# Fitting an antibody Fv to a YCII-related domain

The surface this antibody covers is mostly helical: a lysine-rich stretch running into a loop, and a second helix where glutamates and a lysine surround small hydrophobic side chains. It belongs to a YCII-related domain-containing protein from Pseudomonadota.

Target sequence: MQFLALYTADSMGPPDAEHMKKMGALIDKQKKAGKLISTGGLKLRDKNGLRIRQKNGAATIENGGAAWAGATGWALLQAETREELVADVKEFLAVAGDGVSEVIEISDAPPEMKS

Starting Fv: VH: QVQLQQSGAELVKPGASVKLSCKASGYTFTNYLMYWVKQRPGQGLEWIGEIYPKDDDTNFNEKFKSKATLTVDKSSSTAYMQLSSLTSEDSAVYYCTRGTYFRYWGQGTLVTVSA VL: DIQMTQSPASLSVSVGETVTITCRASENIKGMVAWYQQKQGKSPQLLVYAADILKDGVPSRFSGSGSGTQYSLKINSLQSEDFGSYYCQHTWGLPLTFGGGTKLEIK

This is the structural model for those sequences.
Amino acid sequence: MQFLALYTADSMGPPDAEHMKKMGALIDKQKKAGKLISTGGLKLRDKNGLRIRQKNGAATIENGGAAWAGATGWALLQAETREELVADVKEFLAVAGDGVSEVIEISDAPPEMKS
Amino acid sequence: QVQLQQSGAELVKPGASVKLSCKASGYTFTNYLMYWVKQRPGQGLEWIGEIYPKDDDTNFNEKFKSKATLTVDKSSSTAYMQLSSLTSEDSAVYYCTRGTYFRYWGQGTLVTVSA
Amino acid sequence: DIQMTQSPASLSVSVGETVTITCRASENIKGMVAWYQQKQGKSPQLLVYAADILKDGVPSRFSGSGSGTQYSLKINSLQSEDFGSYYCQHTWGLPLTFGGGTKLEIK
């Protein structure tokens, strides 16, 4: 099973050098344990967010504002059970700090084209 | 199903070396760290070190850094641990294990060092 | 290095009793604790990981708890098959270290 995880910190502040070192070590560890496929940071949505809405065939663009606060990190995870996934996310939060990880299972790929 | 099959018991003399093996099956050998753990008779458990088979990267408990050498053979999905300059303190059961939480264990290899 | 101080070292109890084994870490390990059971002549087996998550197939009479530096494994309604040795381990960083163990003997 594969999952998308989005992390939002409870408090803002730059992490110190020790924190960044621990996060790098965690990423390496989880990749080498077959749990983490890929991960990255997200820029703040209030200054860097974009919504593109299609309605009646026409697209409109909405740039971010203060009300768009949200996740600052993402990860693509895999686990054999939900319990293992929960443990992997707990390990991440132990390093990342107090906050919320929203975890959503990824659907299987669409069926191949039928004849 | 993940299985770790370890080599048989060893009876060796002080000062000699021994090479223990751990054959893995049921998973992609190169994608997961392999760990080694020592247990002396009637005593607790000690983490010796770990190896990542994909690139041979290793980490060791400082206590074992000059005692143990970890290698892998990717073609046979086998991890090895060589113990050098054996003393009576090296008489123990040695386990290979896989997973961040040591979910999968080999059956152990007894090494007896006797004069 | 993080030291794991496990207590008690041994315990003699009757079937049906409730047992608590504790581990104290020398620093905050953020819930990164695993617990193992080892029966005589067998490999250790994972019981609990991430402080409070039971491995699949482990009976619900086992539970883990704790935070910061203090962690516990609890066995409710002890069964005869539960005797053996128990070990805690932190997974917070390297080196990985284990508690000294608790030998659980049936009275």

Numbering runs sequentially along each chain, and antibody residues are marked heavy or light. All structures here are computer predictions, and each effect is scored at the modelled interface rather than measured.

## Light Met32→Phe

Light Met32→Phe is predicted to weaken binding sharply. The CDR-L1 methionine lies against target Lys90 and Glu91, whereas the mutant cannot be docked with confidence. A rigid ring may fit poorly here in the starting framework and loops.

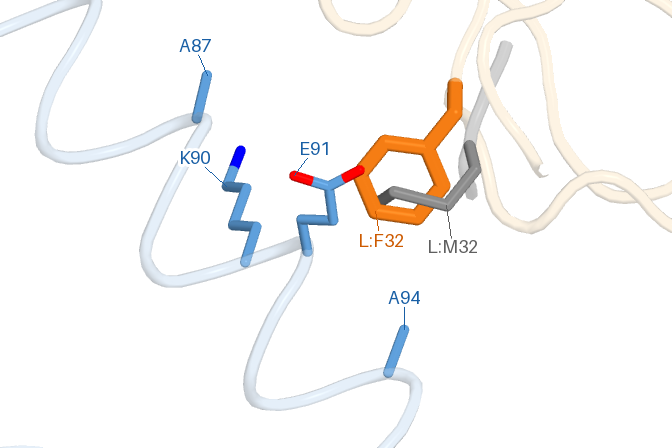
Light Met32→Phe by target Ala87, Lys90, Glu91 and Ala94, with the old side chain gray, the new one orange and the target blue. Dashes in these pictures mark polar contacts in a single prediction; a bond that most other predictions lack is treated as absent in the text.

## Heavy Arg103→His

Heavy Arg103→His is inferior by the score. This CDR-H3 arginine forms a salt bridge with target Glu84, which a shorter, mostly neutral histidine is unlikely to reproduce. No reliable pose emerges to confirm that.

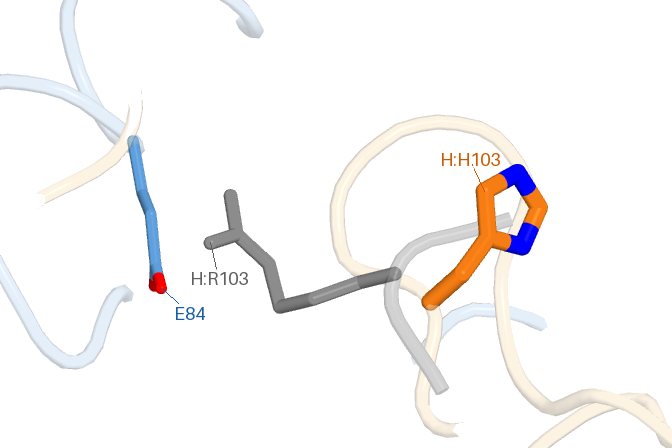
Heavy Arg103→His beside target Glu84.

## Heavy Tyr32→Leu/Tyr52→Asp/Thr100→Asp and light Ala50→Asp

Together, these replacements are far inferior by the score, and the docking becomes uncertain. Originally, heavy Tyr32 covers target Ala33 and Gly34, heavy Tyr52 meets target Lys32, heavy Thr100 hydrogen-bonds to target Lys35, and light Ala50 sits against target Ala87 and Lys90. Burying carboxylates could be costly even near lysines, but no single replacement can be blamed.

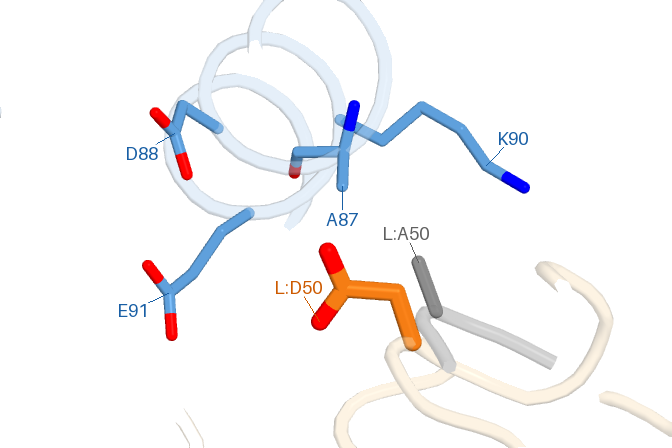
Light Ala50→Asp with target Ala87, Asp88, Lys90 and Glu91.

## Heavy Tyr32→Arg/Asp57→Glu/Arg103→Val/Tyr104→Arg

Predicted binding falls steeply with this combination. Heavy Tyr104 only grazes target Glu80, but the other replacements alter the packing on target Ala33 and Gly34, lengthen the acid paired with target Lys32, and remove the charge facing target Glu84. Without a trustworthy pose, their effects cannot be separated.

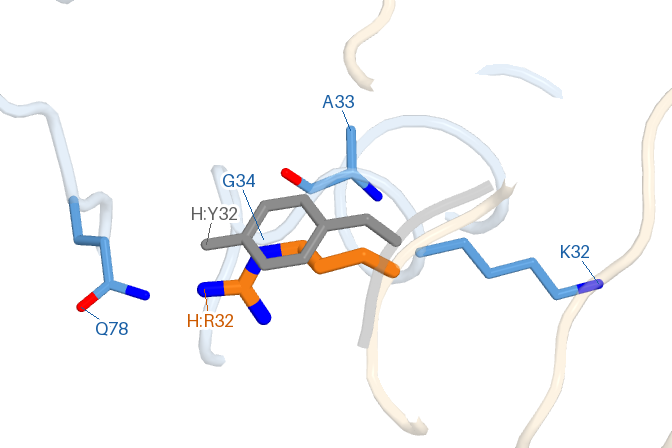
Heavy Tyr32→Arg near target Lys32, Ala33, Gly34 and Gln78.

## Heavy Tyr32→Leu/Tyr52→Leu/Tyr101→Gly/Tyr104→Asn

This mutant is predicted to weaken binding. It strips out rings lying against target Lys32, Ala33, Gly34 and, in heavy Tyr101's case, Ala87. Lost packing surface is a plausible cause, though the placement is too uncertain to tell. The starting Fv remains the best design so far.

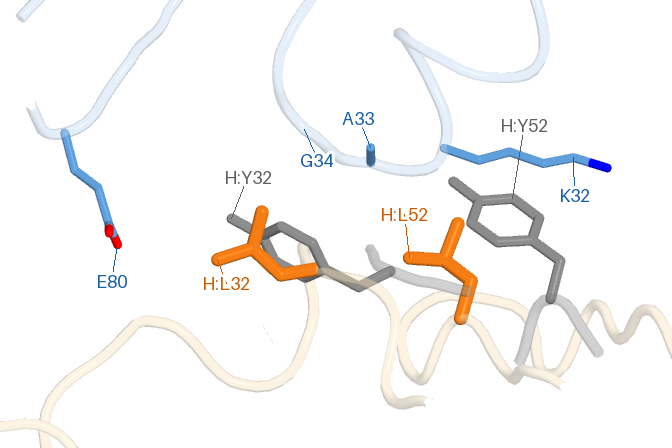
Heavy Tyr32→Leu/Tyr52→Leu with target Lys32, Ala33, Gly34 and Glu80.

## Light Tyr49→Leu

Light Tyr49→Leu is superior by the score and is carried forward. The framework tyrosine rests on target Ala87, while leucine contacts Glu84 as well. Elsewhere, heavy Arg98 gains a salt bridge to target Glu80, heavy Tyr101 hydrogen-bonds to target Asp88, and light Ile53 reaches target Lys90. The smaller side chain probably lets the Fv settle more snugly against this helix.

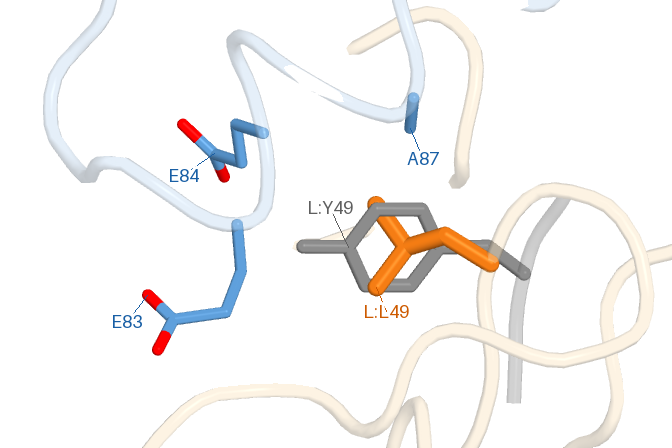
Light Tyr49→Leu facing target Glu83, Glu84 and Ala87.

## Heavy Leu33→Tyr/Tyr52→Asp/Thr100→Ile and light Ala50→Val

The score puts this mutant far below the best design so far, with no dependable pose. Heavy Leu33 and Tyr52 normally flank target Lys32, heavy Thr100 lies against target Lys29 and Lys35, and light Ala50 is close enough for a backbone hydrogen bond to target Lys90. Added bulk might crowd these spots, although the new aspartate is equally suspect.

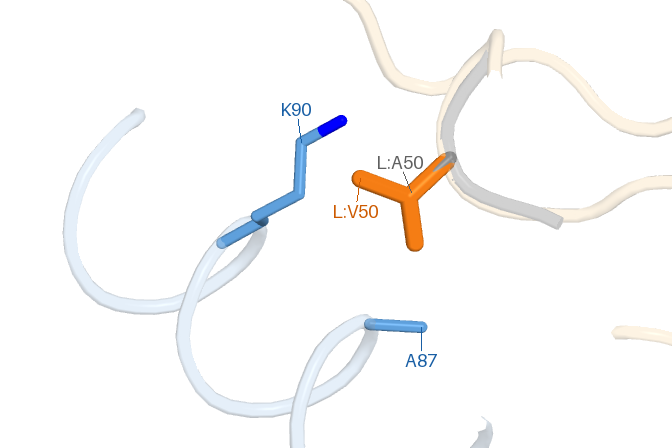
Light Ala50→Val, laid onto the earlier design's pose, with target Ala87 and Lys90.

## Heavy Tyr101→Thr

Heavy Tyr101→Thr leaves predicted binding essentially unchanged and is not kept. Tyrosine packs against target Ala87 and hydrogen-bonds to its backbone and to Asp88, whereas threonine holds no persistent contact. Those interactions apparently contribute little on balance.

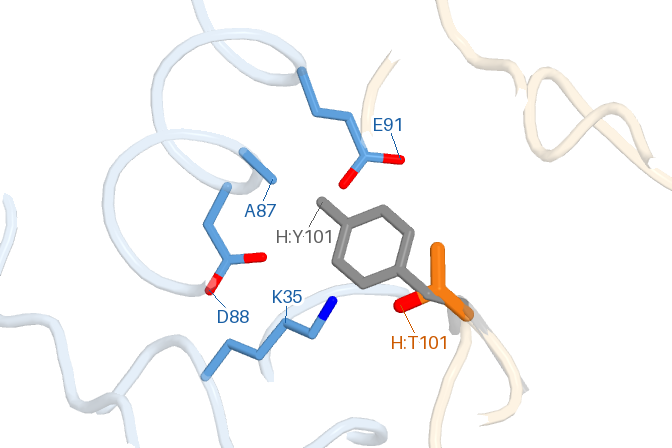
Heavy Tyr101→Thr among target Lys35, Ala87, Asp88 and Glu91.

## Light Leu54→Glu

Light Leu54→Glu scores about level, so leucine stays. Either side chain merely brushes target Glu83, and this CDR-L2 position seems too peripheral for the charge to matter.

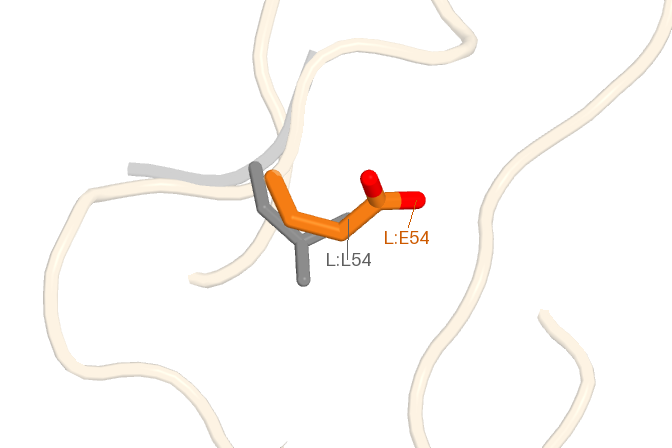
Light Leu54→Glu, with no target residue near enough to draw.

## Light Met32→Ile

With light Met32→Ile, predicted binding hardly moves, and methionine is retained. Packing shifts from target Lys90 and Glu91 to Glu91 and Ala94, while heavy Tyr101 loses its hydrogen bond to target Asp88. It looks like an even exchange.

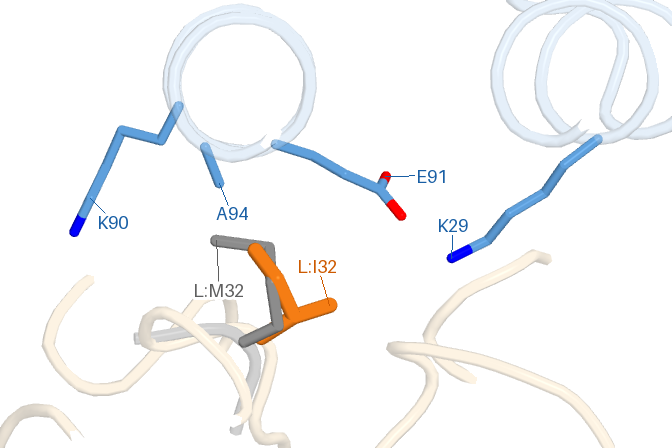
Light Met32→Ile with target Lys29, Lys90, Glu91 and Ala94.

## Heavy Asn31→Leu/Leu33→Tyr/Tyr52→Asp and light Ile53→Phe

These replacements are predicted to weaken binding greatly, and the complex cannot be modelled confidently. Heavy Asn31 only skims the target, but heavy Leu33 and Tyr52 pack against target Lys32, and light Ile53 fits among target Glu83, Val86, Ala87 and Lys90, where a ring may be too large. Every mutant containing heavy Tyr52→Asp fares very poorly, though it is never tested alone.

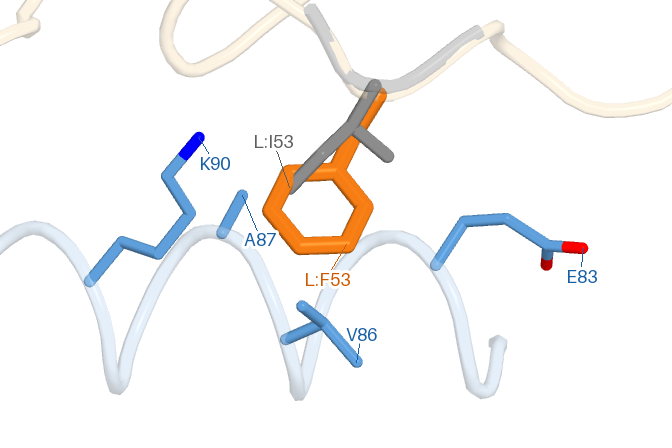
Light Ile53→Phe, superimposed on the earlier design's pose, with target Glu83, Val86, Ala87 and Lys90.

## Light Leu49→Met

Light Leu49→Met is predicted to strengthen binding, giving a new best design so far. Methionine keeps leucine's contacts with target Glu84 and Ala87 and extends to Glu83, probably because a flexible, unbranched chain follows the helix surface better. The gain comes even though heavy Tyr101 loses its bond to target Asp88 and heavy Arg103 lets go of target Glu84, so that salt bridge is dispensable in this setting.

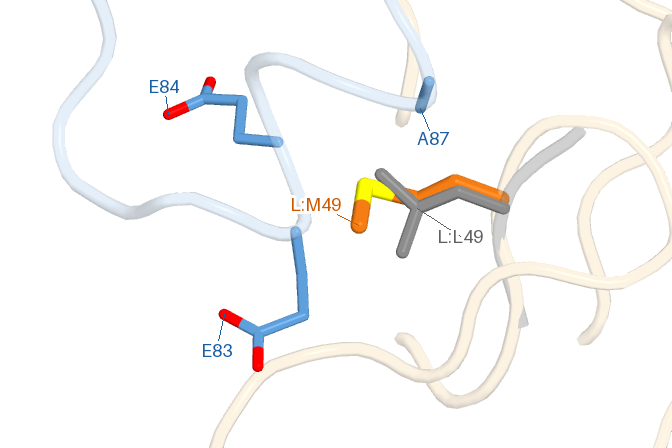
Light Leu49→Met alongside target Glu83, Glu84 and Ala87.

## Heavy Tyr32→His

By the score, heavy Tyr32→His is superior, and it is kept. Tyrosine simply lies across target Ala33 and Gly34. Histidine gives up Gly34 but still packs on Ala33 and now hydrogen-bonds to its backbone. A compact polar ring seems well suited to exposed main chain where the target's helix ends.

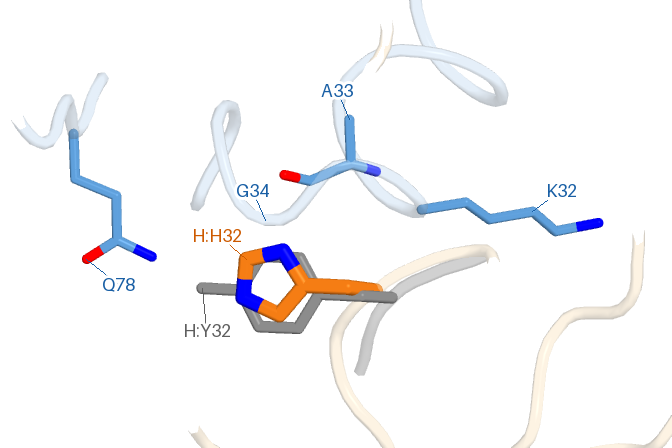
Heavy Tyr32→His near target Lys32, Ala33, Gly34 and Gln78.

## Heavy Tyr52→Phe and light Met32→Phe/Asp56→Lys/Gly93→Asp

This mutant is predicted to strengthen binding, and all its replacements are carried forward. Heavy Phe52 preserves the packing on target Lys32. Light Phe32 contacts target Glu91 and Val95, where methionine met Lys90, Glu91 and Ala94. Light Lys56 still touches target Thr81 but removes a negative charge near target Glu83, and light Asp93 brushes target Lys22, where glycine had no lasting contact. Heavy Tyr101 also picks up target Glu91, while light Trp92 leaves target Ala94.

Relieving the charge repulsion may help, but no replacement can take the credit alone. Light Met32→Phe, so damaging by itself in the starting Fv, is accommodated here, which suggests that its effect depends on the surrounding residues.

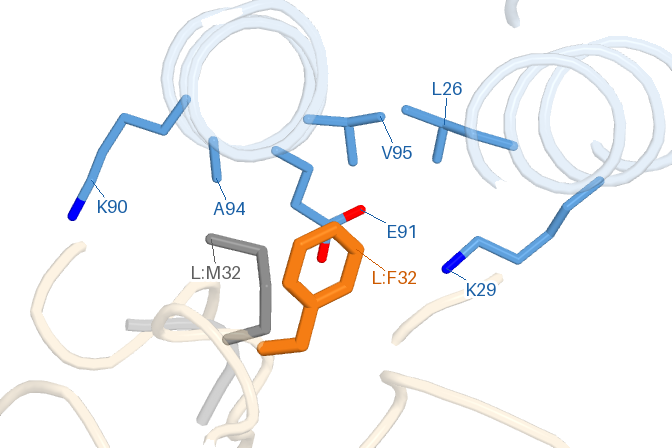
Light Met32→Phe with target Leu26, Lys29, Lys90, Glu91, Ala94 and Val95.

## Heavy Tyr101→Phe

Heavy Tyr101→Phe is neither superior nor inferior by the score, and tyrosine stays. The ring still packs against target Ala87 and Glu91, and losing the hydrogen bonds to both costs nothing apparent.

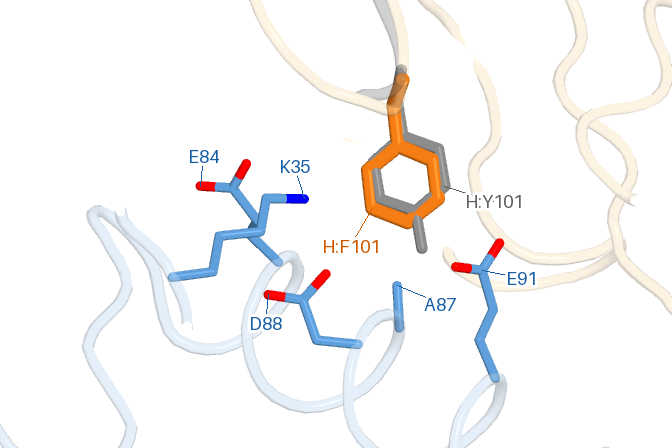
Heavy Tyr101→Phe with target Lys35, Glu84, Ala87, Asp88 and Glu91.

## Heavy Leu33→Gln

Predicted binding holds steady with heavy Leu33→Gln, which is not adopted. Both residues pack against target Lys32 and share a main-chain hydrogen bond with it, an interaction that does not require leucine's side chain.

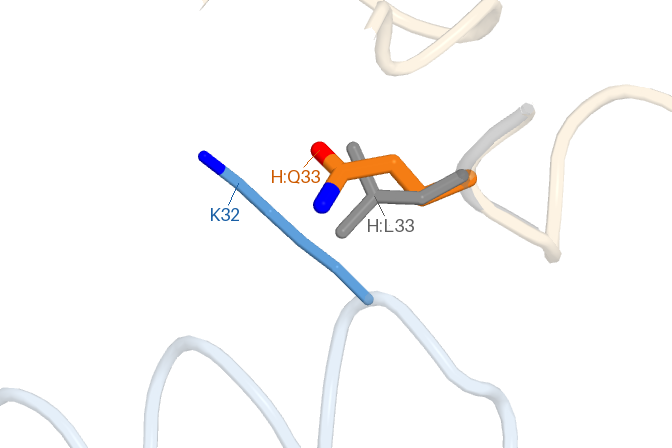
Heavy Leu33→Gln beside target Lys32.

## Heavy Tyr101→Arg

Heavy Tyr101→Arg makes no appreciable difference to the score and is set aside. Arginine keeps tyrosine's contacts with target Ala87 and forms salt bridges with Asp88 and Glu91, but brings its charge close to target Lys35. Light Ala50 and Lys56 also gain packing on target Glu91 and Glu83, respectively. Repulsion and desolvation may offset these gains, though threonine and phenylalanine suggest the position is simply tolerant.

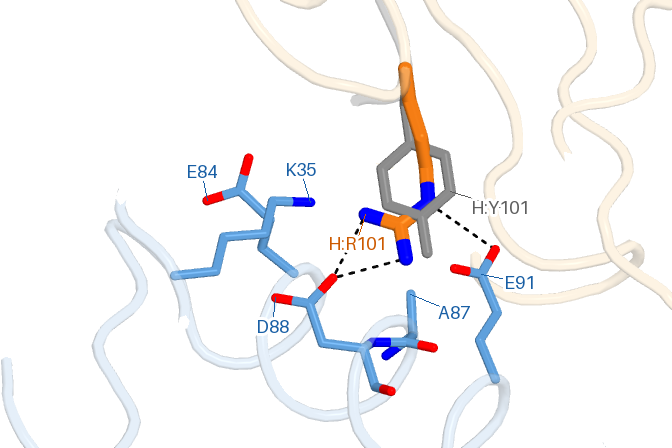
Heavy Tyr101→Arg with target Lys35, Glu84, Ala87, Asp88 and Glu91.

## The resulting design

The best design overall carries heavy Tyr32→His/Tyr52→Phe and light Met32→Phe/Tyr49→Met/Asp56→Lys/Gly93→Asp. It is far superior to the starting Fv by the score, and its interface is predicted with confidence.

Final Fv: VH: QVQLQQSGAELVKPGASVKLSCKASGYTFTNHLMYWVKQRPGQGLEWIGEIFPKDDDTNFNEKFKSKATLTVDKSSSTAYMQLSSLTSEDSAVYYCTRGTYFRYWGQGTLVTVSA VL: DIQMTQSPASLSVSVGETVTITCRASENIKGFVAWYQQKQGKSPQLLVMAADILKKGVPSRFSGSGSGTQYSLKINSLQSEDFGSYYCQHTWDLPLTFGGGTKLEIK

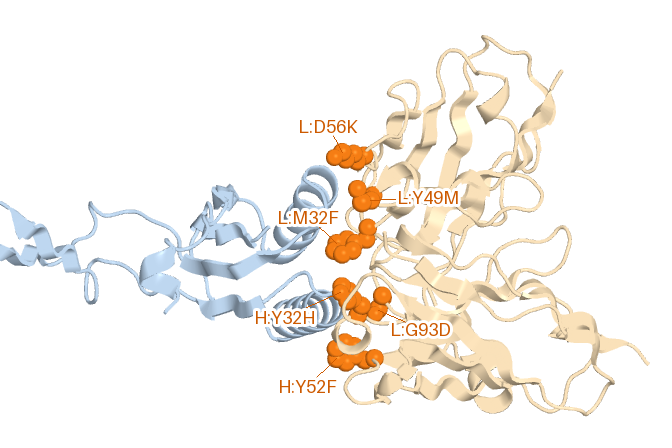
The final complex, with the target pale blue, the Fv pale orange and side chains that differ from the start as orange spheres.

## What this target wants from a binder

The predictions favor close aliphatic packing on the target helix around Glu83, Glu84 and Ala87. At light 49, methionine outranks leucine, which outranks tyrosine, and light Ala50 and Ile53 continue that surface toward target Lys90. At the other helix's end, they favor histidine at heavy 32, bonded to the backbone of target Ala33.

The favored model also holds target Lys32 with an aromatic ring at heavy 52 and the main chain of heavy 33, while light Phe32 and Trp92 cover target Val95. Complementary charges pair heavy Asp57 with target Lys32, light Asp52 with target Lys90, and heavy Arg98 with target Glu80, though none of these is tested in isolation. Heavy 101, by contrast, accepts small, aromatic or basic side chains, and extra salt bridges there bring no predicted gain.

The predictions argue against stripping out the heavy chain's rings wholesale, and against placing phenylalanine at light 32 or histidine at heavy 103 in the otherwise unchanged starting Fv. More tentatively, since the evidence comes only from combinations, they disfavor aspartate at heavy 52 and extra bulk at light 50 or 53.